Biochemist: The target is a colicin E3-like ribonuclease domain-containing protein from Bacillota, possibly just one domain of it: MEKSERNWREVPFKDYPVVEFLALHRTNHRWKKEWIHTDKKKRRYYHKDPLHGEVEVYDKNGYHIGVLTPQGDHHPTKGKVEGRTINI

The starting design is a 91-residue minibinder: MEELRRFFERNLSRVASQVGLLIEESPGASLEEQFAPLQEPVRRIVLRAARELGVRDPEELREMARRLGPEAAYRAIARRALELAAEEEAQ

Backbone model:
């Protein structure tokens, strides 16, 4: 199954459906080896979790606010992690 | 963008998820700022849906989520947005 059963750990983040849905573009910032992406108005920041093939989401100040599936849906079991941040 | 009604039908859970992220952000931002990641005209329609359901700021969304449960609140706004999109296409 191409879309719903892909091994998202192996898919580049630029090819995740959420990137198209939100029209995300790559920034010049990274979390470890993962490029950080943002929306046109720089309201939120996103990067791939390469271990699980998921999307970590941060607010405009770099504070973690949630986890999305590669499609951009709410993650069924994971959410905001207090104290997790990125530099942007 | 494809027809608005079809867009919301296809992406209902994704739109609801974007609404849900507002709960976790720091207070002080307006709904307009919080919905900025959504592209137009989707953003405009979601804002209108929220306002019709009595949600004018993120704190009112949190209150709605406490009363109904978070998922129900987010989905209610997304479903109303779908209804509004369908009404716009009919006009």
């Amino acid at each position: 199954m191409e879309k719903s059963e892909r091994n998202w750990r192996e898919v580049p983040f630029k090819d995740y459906p959420v990137v198209e849905f939100l029209a995300l573009h790559r920034t010049n910032h990274r979390w470890k080896k993962e490029w950080i992406h943002t929306d046109k108005k720089k309201r939120r920041y996103y990067h791939k979790d390469p271990l699980h093939g998921e999307v970590e989401v941060y607010d405009k100040n770099g504070y973690h606010i949630g986890v999305l599936t590669p499609q951009g849906d709410h993650h069924p079991t994971k959410g905001k992690v207090e104290g997790r941040t990125i530099n942007i | 963008m494809e027809e608005l009604r079809r867009f919301f039908e296809r992406n209902l859970s994704r739109v609801a998820s974007q609404v849900g992220l507002l709960i976790e952000e720091s207070p002080g931002a307006s709904l307009e700022e919080q919905f900025a990641p959504l592209q137009e005209p989707v953003r405009r329609i979601v804002l209108r849906a929220a306002r019709e359901l009595g949600v004018r700021d993120p704190e009112e969304l949190r209150e709605m989520a406490r009363r109904l449960g978070p998922e129900a609140a987010y989905r209610a706004i997304a479903r109303r947005a779908l209804e509004l999109a369908a009404e716009e296409e009919a006009q």

How does it sit on the target?

Structural biologist: All the structures and binding effects here are computed predictions, not laboratory measurements. The binder's first helix runs from target Phe21, past target Asp73 and His74, to target Ile65. The loop after it, the second helix and the next loop gather around target Arg43 and Arg44. This design is our first incumbent, the one to beat.

Biochemist: What do the binder mutations Ser13→Lys and Gln18→Met do?

Structural biologist: Ser13 hydrogen-bonds to target Asp73, while Gln18 rests on target Leu22 and hydrogen-bonds to target Arg44. The variant ranks far lower, with no reliable pose. Methionine cannot reproduce the amide's hydrogen bond, and lysine may be too long despite its complementary charge.

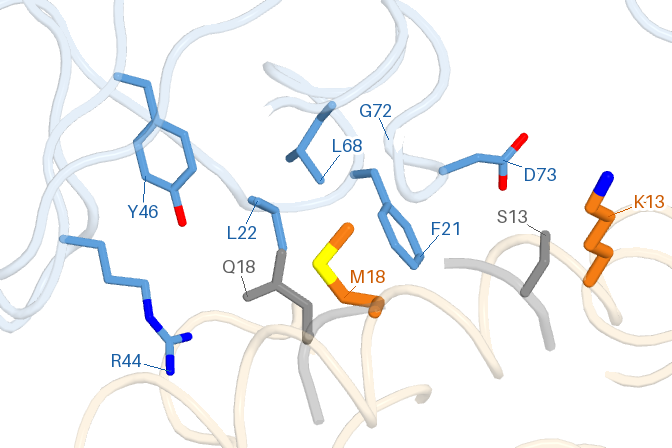
Gln18→Met and Ser13→Lys, with old side chains gray, new ones orange, and target residues including Leu22, Arg44 and Asp73 blue. Dashes in these pictures mark polar contacts in a single prediction; the discussion ignores those that don't recur across predictions.

Biochemist: What about Arg14→Trp with Ser26→His?

Structural biologist: Arg14 lies against target Phe21, Gln71 and Gly72, hydrogen-bonding to the Gln71 backbone and, through its own backbone, to target Asp73. Ser26 grazes target Asp59. The pair is predicted to destabilize the complex greatly, leaving the binder's placement uncertain. I suspect the loss of arginine, which offers both packing and polar contacts.

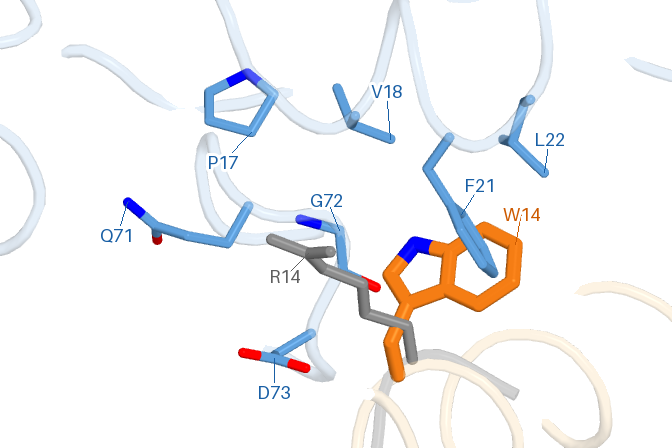
Arg14→Trp, overlaid on the incumbent's pose, with target Phe21, Gln71 and Asp73.

Biochemist: And Leu21→Glu with Glu24→Asp?

Structural biologist: Leu21 sits against target Arg44 and Ile65. Glu24 also meets that isoleucine, and its backbone hydrogen-bonds to target Lys80. The modelled interaction gets much weaker, and no clear pose emerges. Putting a carboxylate into a greasy contact is probably costly, and aspartate has less reach.

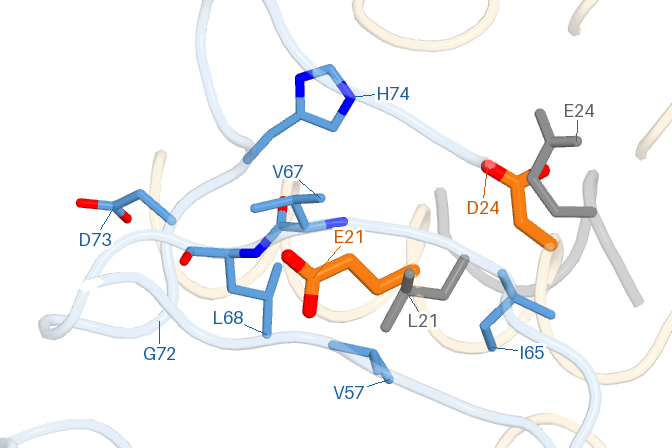
Leu21→Glu and Glu24→Asp, overlaid on the incumbent's pose, with target Val57, Ile65 and Leu68.

Biochemist: How do Glu3→Arg, Glu33→Asp and Ala36→Gly fare?

Structural biologist: Glu3 has no lasting target contact, the Glu33 backbone hydrogen-bonds to target Arg43, and Ala36 leans on target Lys41 and Arg43. This variant ranks higher and becomes the incumbent. Arg3 stays off the interface, Asp33 keeps the backbone bond, and Gly36 only brushes the target. Elsewhere, binder Arg14 gains a salt bridge to target Asp73, and binder Tyr74 now meets target His74. A more flexible loop might let the binder settle, but no single mutation can take the credit.

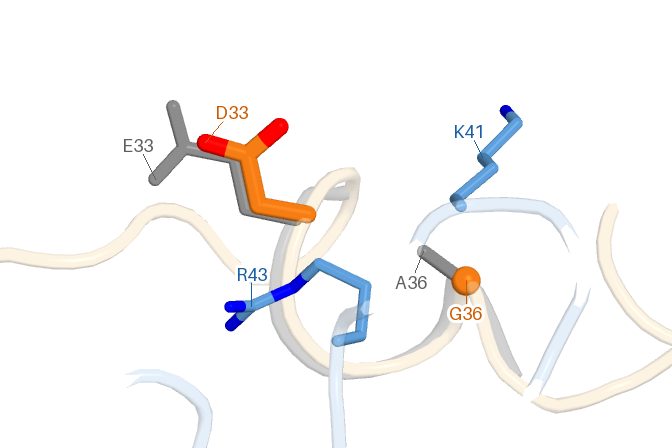
Ala36→Gly and Glu33→Asp with target Lys41 and Arg43.

Biochemist: On that background, what about Ala16→Asn and Gly20→Thr?

Structural biologist: Ala16 makes no consistent contact, and Gly20 just reaches target His74. Together the mutations are expected to reduce affinity sharply, with no dependable pose. Threonine may crowd the histidine, and asparagine suits a helix less than alanine does.

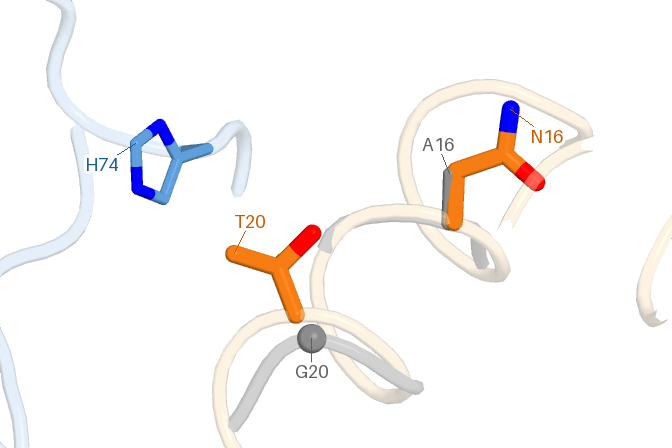
Gly20→Thr and Ala16→Asn with target His74.

Biochemist: Arg14→Ser with Ser17→Met?

Structural biologist: Arg14 covers target Phe21 and pairs with target Asp73. Ser17 nestles against target Asp73 and His74, hydrogen-bonding with the latter. The variant ranks far lower and cannot be placed confidently. Plausibly, serine is too short to do arginine's job and methionine too large for serine's snug polar site.

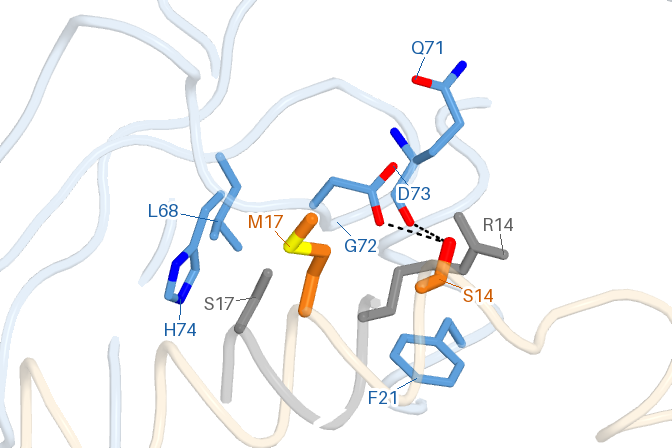
Arg14→Ser and Ser17→Met with target Phe21, Asp73 and His74.

Biochemist: What happens with Ser13→Glu, Gly20→Glu and Leu21→Trp?

Structural biologist: Ser13 bonds to target Asp73, Gly20 skims target His74, and Leu21 contacts target Arg44 and Ile65. The trio is predicted to destabilize the complex severely, and its geometry is unresolved. Glu13 could repel the aspartate, while the other two add bulk to a close-fitting helix face.

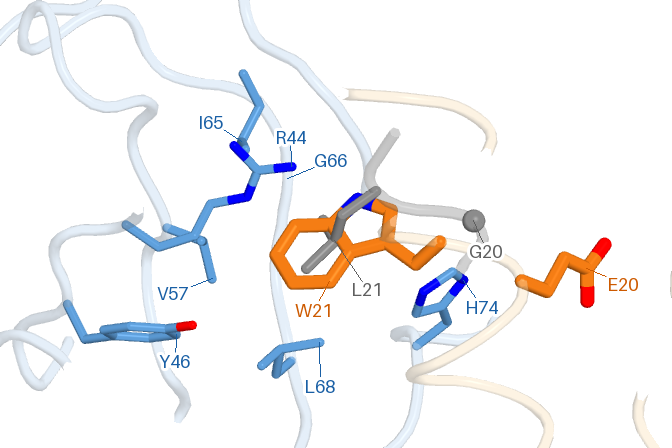
Leu21→Trp and Gly20→Glu with target Arg44, Ile65 and His74.

Biochemist: And Leu21→Trp paired with Pro37→Asp?

Structural biologist: Leu21 has those same partners, and Pro37 rests on target Asp39, Arg43 and Arg44. The modelled interaction again gets far weaker, without a settled pose. Tryptophan is common to both variants, which suggests crowding, though an aspartate near target Asp39 could also hurt.

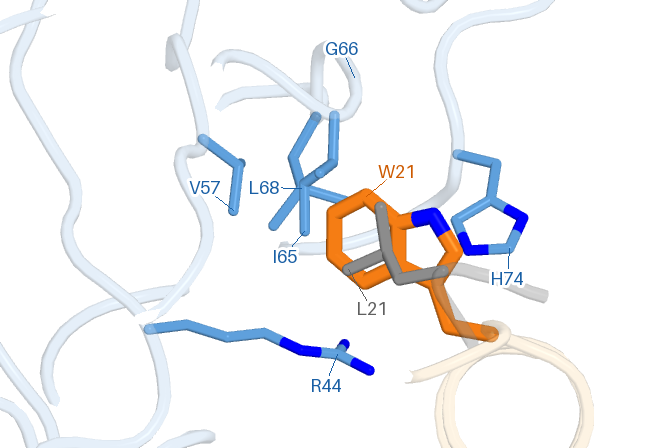
Leu21→Trp with target Arg44, Val57 and Ile65.

Biochemist: What if Pro37→Asp comes with Glu25→Val and Tyr74→Ala?

Structural biologist: Besides the proline's contacts, Glu25 forms salt bridges with target Arg43 and Arg44 and touches target Ile65, while Tyr74 lies on target His74. This ranks far lower, with no trustworthy arrangement. Valine cannot form salt bridges, a likely cost, but all three mutations alter contact residues.

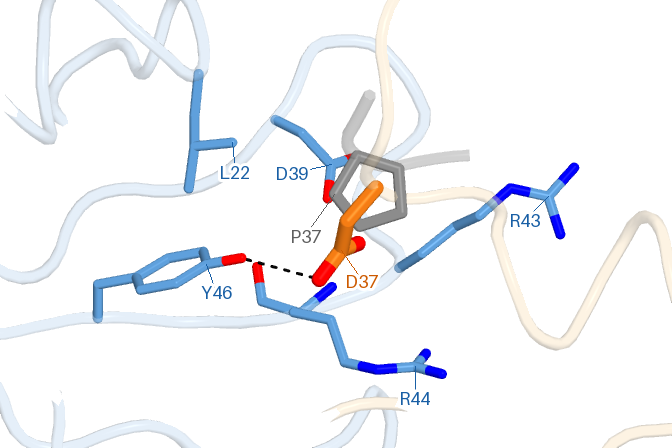
Pro37→Asp with target Asp39, Arg43 and Arg44.

Biochemist: How about Ser17→Lys, Leu22→Ala and Glu25→Lys?

Structural biologist: Ser17 bonds with target His74, binder Leu22 grazes target Arg44, and Glu25 pairs with both target arginines. The combination is expected to reduce affinity greatly, and the pose is uncertain. Lys25 would presumably repel the arginines, and Lys17 may not fit.

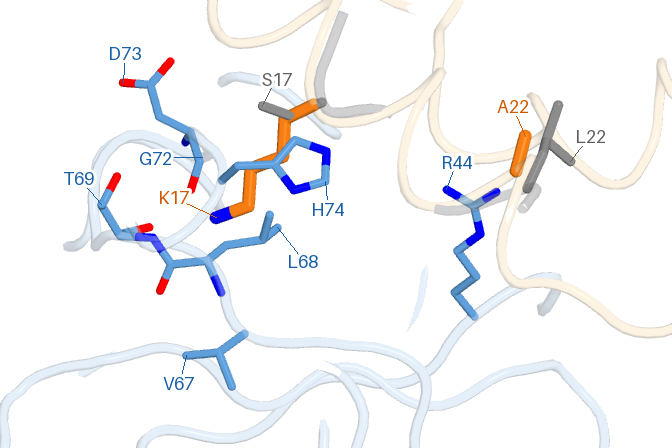
Ser17→Lys and Leu22→Ala, overlaid on the incumbent's pose, with target Arg44, Asp73 and His74.

Biochemist: Ile23→Leu with Ser26→Pro?

Structural biologist: Ile23 has no persistent target contact, and Ser26 lightly touches target Asp59. These mutations are predicted to stabilize the complex, and both pass into the incumbent. Leu23 and Pro26 remain just as peripheral. Binder Tyr74 gains a hydrogen bond to target His74, while the backbone of binder Ser17 loses one. Direct contacts don't explain the gain; perhaps leucine favors the helix and proline stiffens the loop.

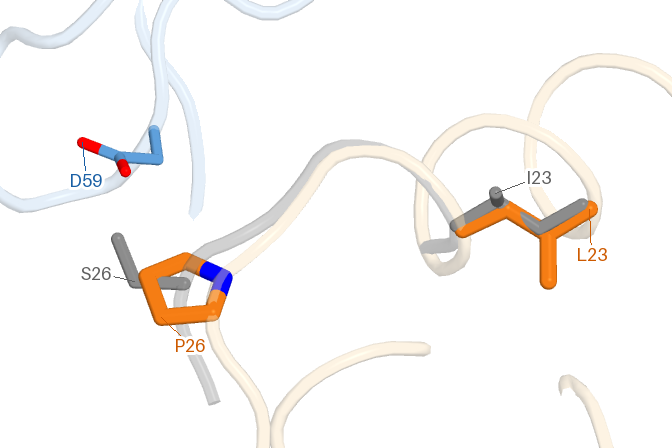
Ser26→Pro and Ile23→Leu with target Asp59.

Biochemist: What do Leu21→Lys and Ala29→Glu do?

Structural biologist: Leu21 still lies on target Arg44 and Ile65, and Ala29 brushes target Arg43. The modelled interaction gets much weaker, with no well-defined pose. Lysine probably fits poorly between an arginine of like charge and a nonpolar isoleucine.

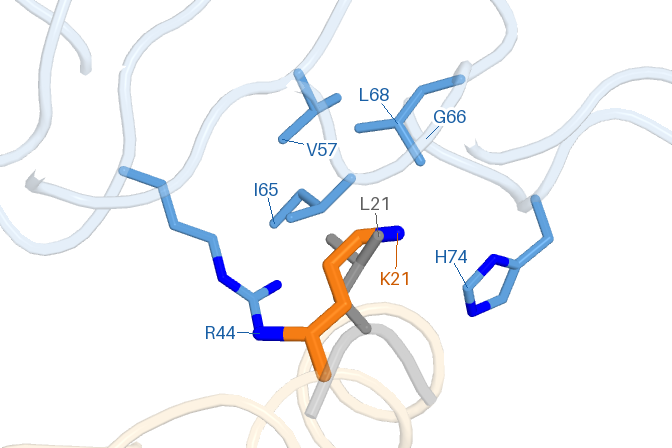
Leu21→Lys with target Arg44, Ile65 and Leu68.

Biochemist: And Glu25→Gln with Pro26→Lys?

Structural biologist: Glu25 bridges target Arg43 and Arg44 and touches target Ile65, while Pro26 skims target Asp59. The variant ranks lower. Gln25 hydrogen-bonds to target Arg44 and contacts target Asp59 and Ile65, but Lys26 finds no steady partner. Binder Glu24 gains a salt bridge to target Lys80, whereas binder Gln34 loses its packing on target Arg43 and Tyr74 its hydrogen bond. A neutral amide seems only a partial substitute for the charge, though losing proline may contribute.

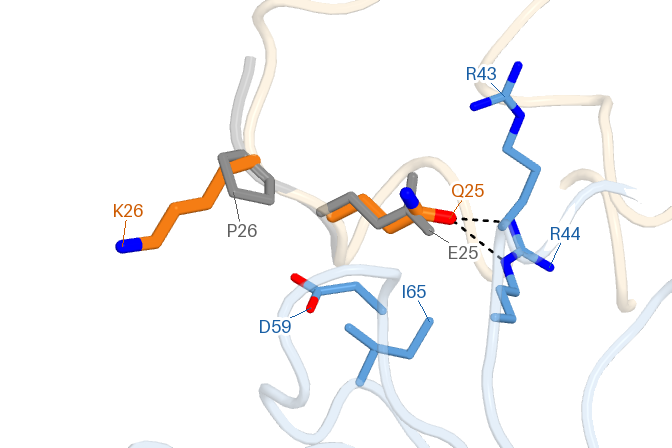
Glu25→Gln and Pro26→Lys with target Arg43, Arg44, Asp59 and Ile65.

Biochemist: Arg14→His with Leu21→Val?

Structural biologist: Arg14 spans target Phe21, Gln71 and Gly72, and Leu21 reaches target Arg44 and Ile65. The pair is predicted to destabilize the complex greatly, leaving no credible pose. Both replacements are shorter and may fall short of those partners.

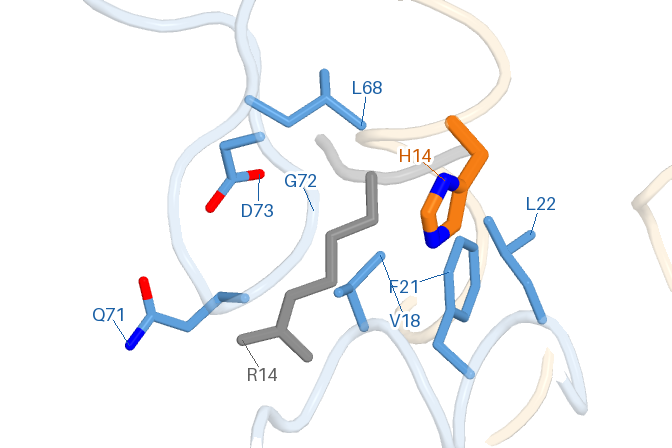
Arg14→His, overlaid on the incumbent's pose, with target Phe21, Gln71 and Asp73.

Biochemist: How do Leu22→Ala and Glu24→Gln fare?

Structural biologist: Binder Leu22 has only a glancing contact with target Arg44. Glu24 lies against target Ile65 and Lys80, with a backbone bond to the lysine. This variant is expected to enhance affinity and becomes the incumbent. Ala22 still grazes the arginine, and Gln24 keeps the isoleucine contact and backbone bond. Binder Glu25 and Gln34 lose packing on target Ile65 and Arg43, respectively, so the contacts offer no clear explanation. Leu22→Ala was probably not the main problem when it accompanied the two lysines.

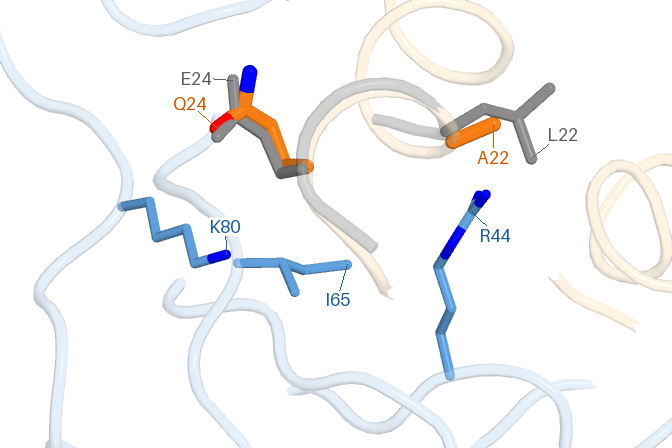
Glu24→Gln and Leu22→Ala with target Arg44, Ile65 and Lys80.

Biochemist: What about Gln24→Ala and Pro37→Arg?

Structural biologist: Gln24 touches target Ile65 and Lys80, and Pro37 fits against target Asp39, Arg43 and Arg44. The variant ranks far lower, its placement unclear. Arg37 would bring positive charge beside two arginines, and alanine likely gives up some packing.

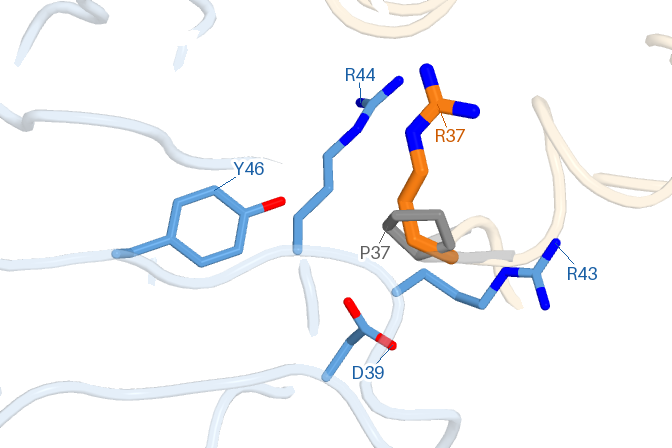
Pro37→Arg with target Asp39, Arg43 and Arg44.

Biochemist: Gly36→Trp with Pro37→Gln?

Structural biologist: Gly36 brushes target Asp39, Lys41 and Arg43, next to that same proline site. The modelled interaction gets much weaker. Trp36 takes over the proline's partners, and Gln37 meets target Leu22. Binder Val15 loses target Phe21, Gln24 its backbone bond to target Lys80, and Glu25 its salt bridge to target Arg43. New local packing apparently comes at the price of shifting the wider interface.

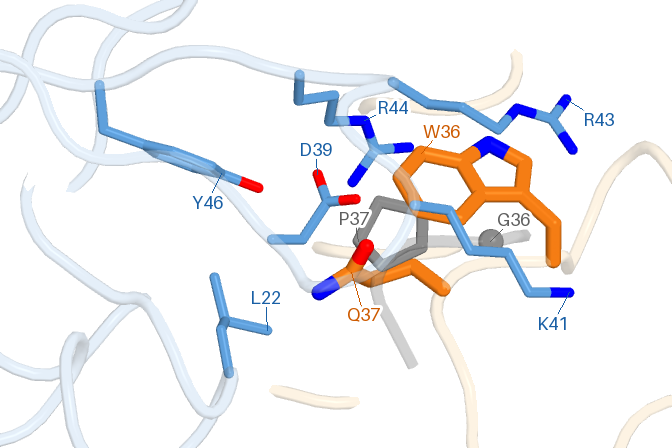
Pro37→Gln and Gly36→Trp with target Leu22, Asp39, Arg43 and Arg44.

Biochemist: And Leu21→Val with Leu38→Arg?

Structural biologist: Leu21 now contacts target Arg44, Ile65, Leu68 and His74, while Leu38 just reaches target Phe21. The mutations are expected to reduce affinity sharply, with no reliable pose. Valine may underfill the site in both variants that carry it, although Arg38 could add its own penalty.

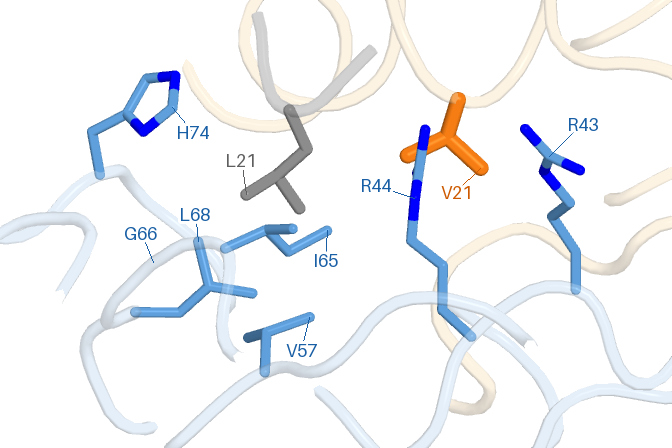
Leu21→Val, overlaid on the incumbent's pose, with target Arg44, Ile65, Leu68 and His74.

Biochemist: What happens with Ser17→Tyr, Glu25→Pro and Tyr74→Phe?

Structural biologist: Ser17 and Tyr74 both engage target His74, and Glu25 pairs with target Arg43 and Arg44. This ranks far lower, and the complex is poorly defined. Tyr17 is probably too bulky and proline removes the charge; the effect of Phe74 cannot be separated out.

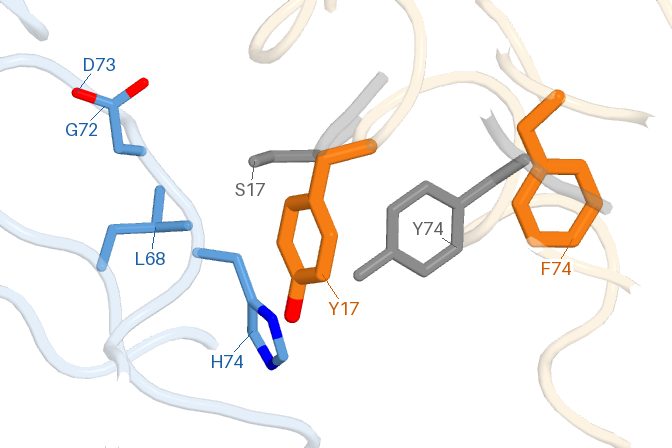
Ser17→Tyr and Tyr74→Phe with target Leu68, Asp73 and His74.

Biochemist: Which design is best overall?

Structural biologist: The incumbent carrying Glu3→Arg, Leu22→Ala, Ile23→Leu, Glu24→Gln, Ser26→Pro, Glu33→Asp and Ala36→Gly: MERLRRFFERNLSRVASQVGLALQEPPGASLEDQFGPLQEPVRRIVLRAARELGVRDPEELREMARRLGPEAAYRAIARRALELAAEEEAQ

It ranks far higher than the start, and its interface is confidently predicted, although binder Arg43 sits near the like charge of target Lys41.

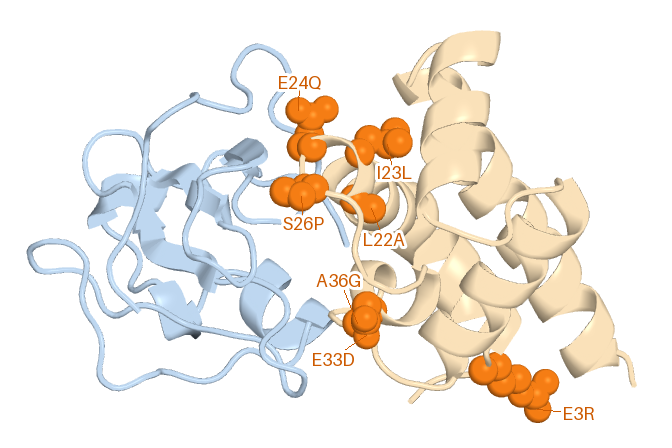
The final complex, with the target pale blue, the binder pale orange and side chains that differ from the start as orange spheres.

Biochemist: So what does this target want from a binder?

Structural biologist: The predictions favor keeping the central contacts and adjusting their surroundings. Because mutations come in groups, each preference is an inference. The binder appears to need long, positive Arg14 across target Phe21 and Asp73, small polar Ser13 and Ser17 by target Asp73 and His74, and medium-sized, nonpolar Leu21 against target Ile65. Around target Arg43 and Arg44, it does best with acidic Glu25, compact Pro37, the Gln18 amide and backbone bonds from positions 33 and 34. Binder Phe7, Asn11 and Val15 help cover target Phe21, and binder Tyr74 rests on target His74.

The predictions disfavor bulk at binder positions 17, 20 and 36, charge or a different size at 21, replacing Arg14 or Pro37, and positive side chains facing the target's arginine pair.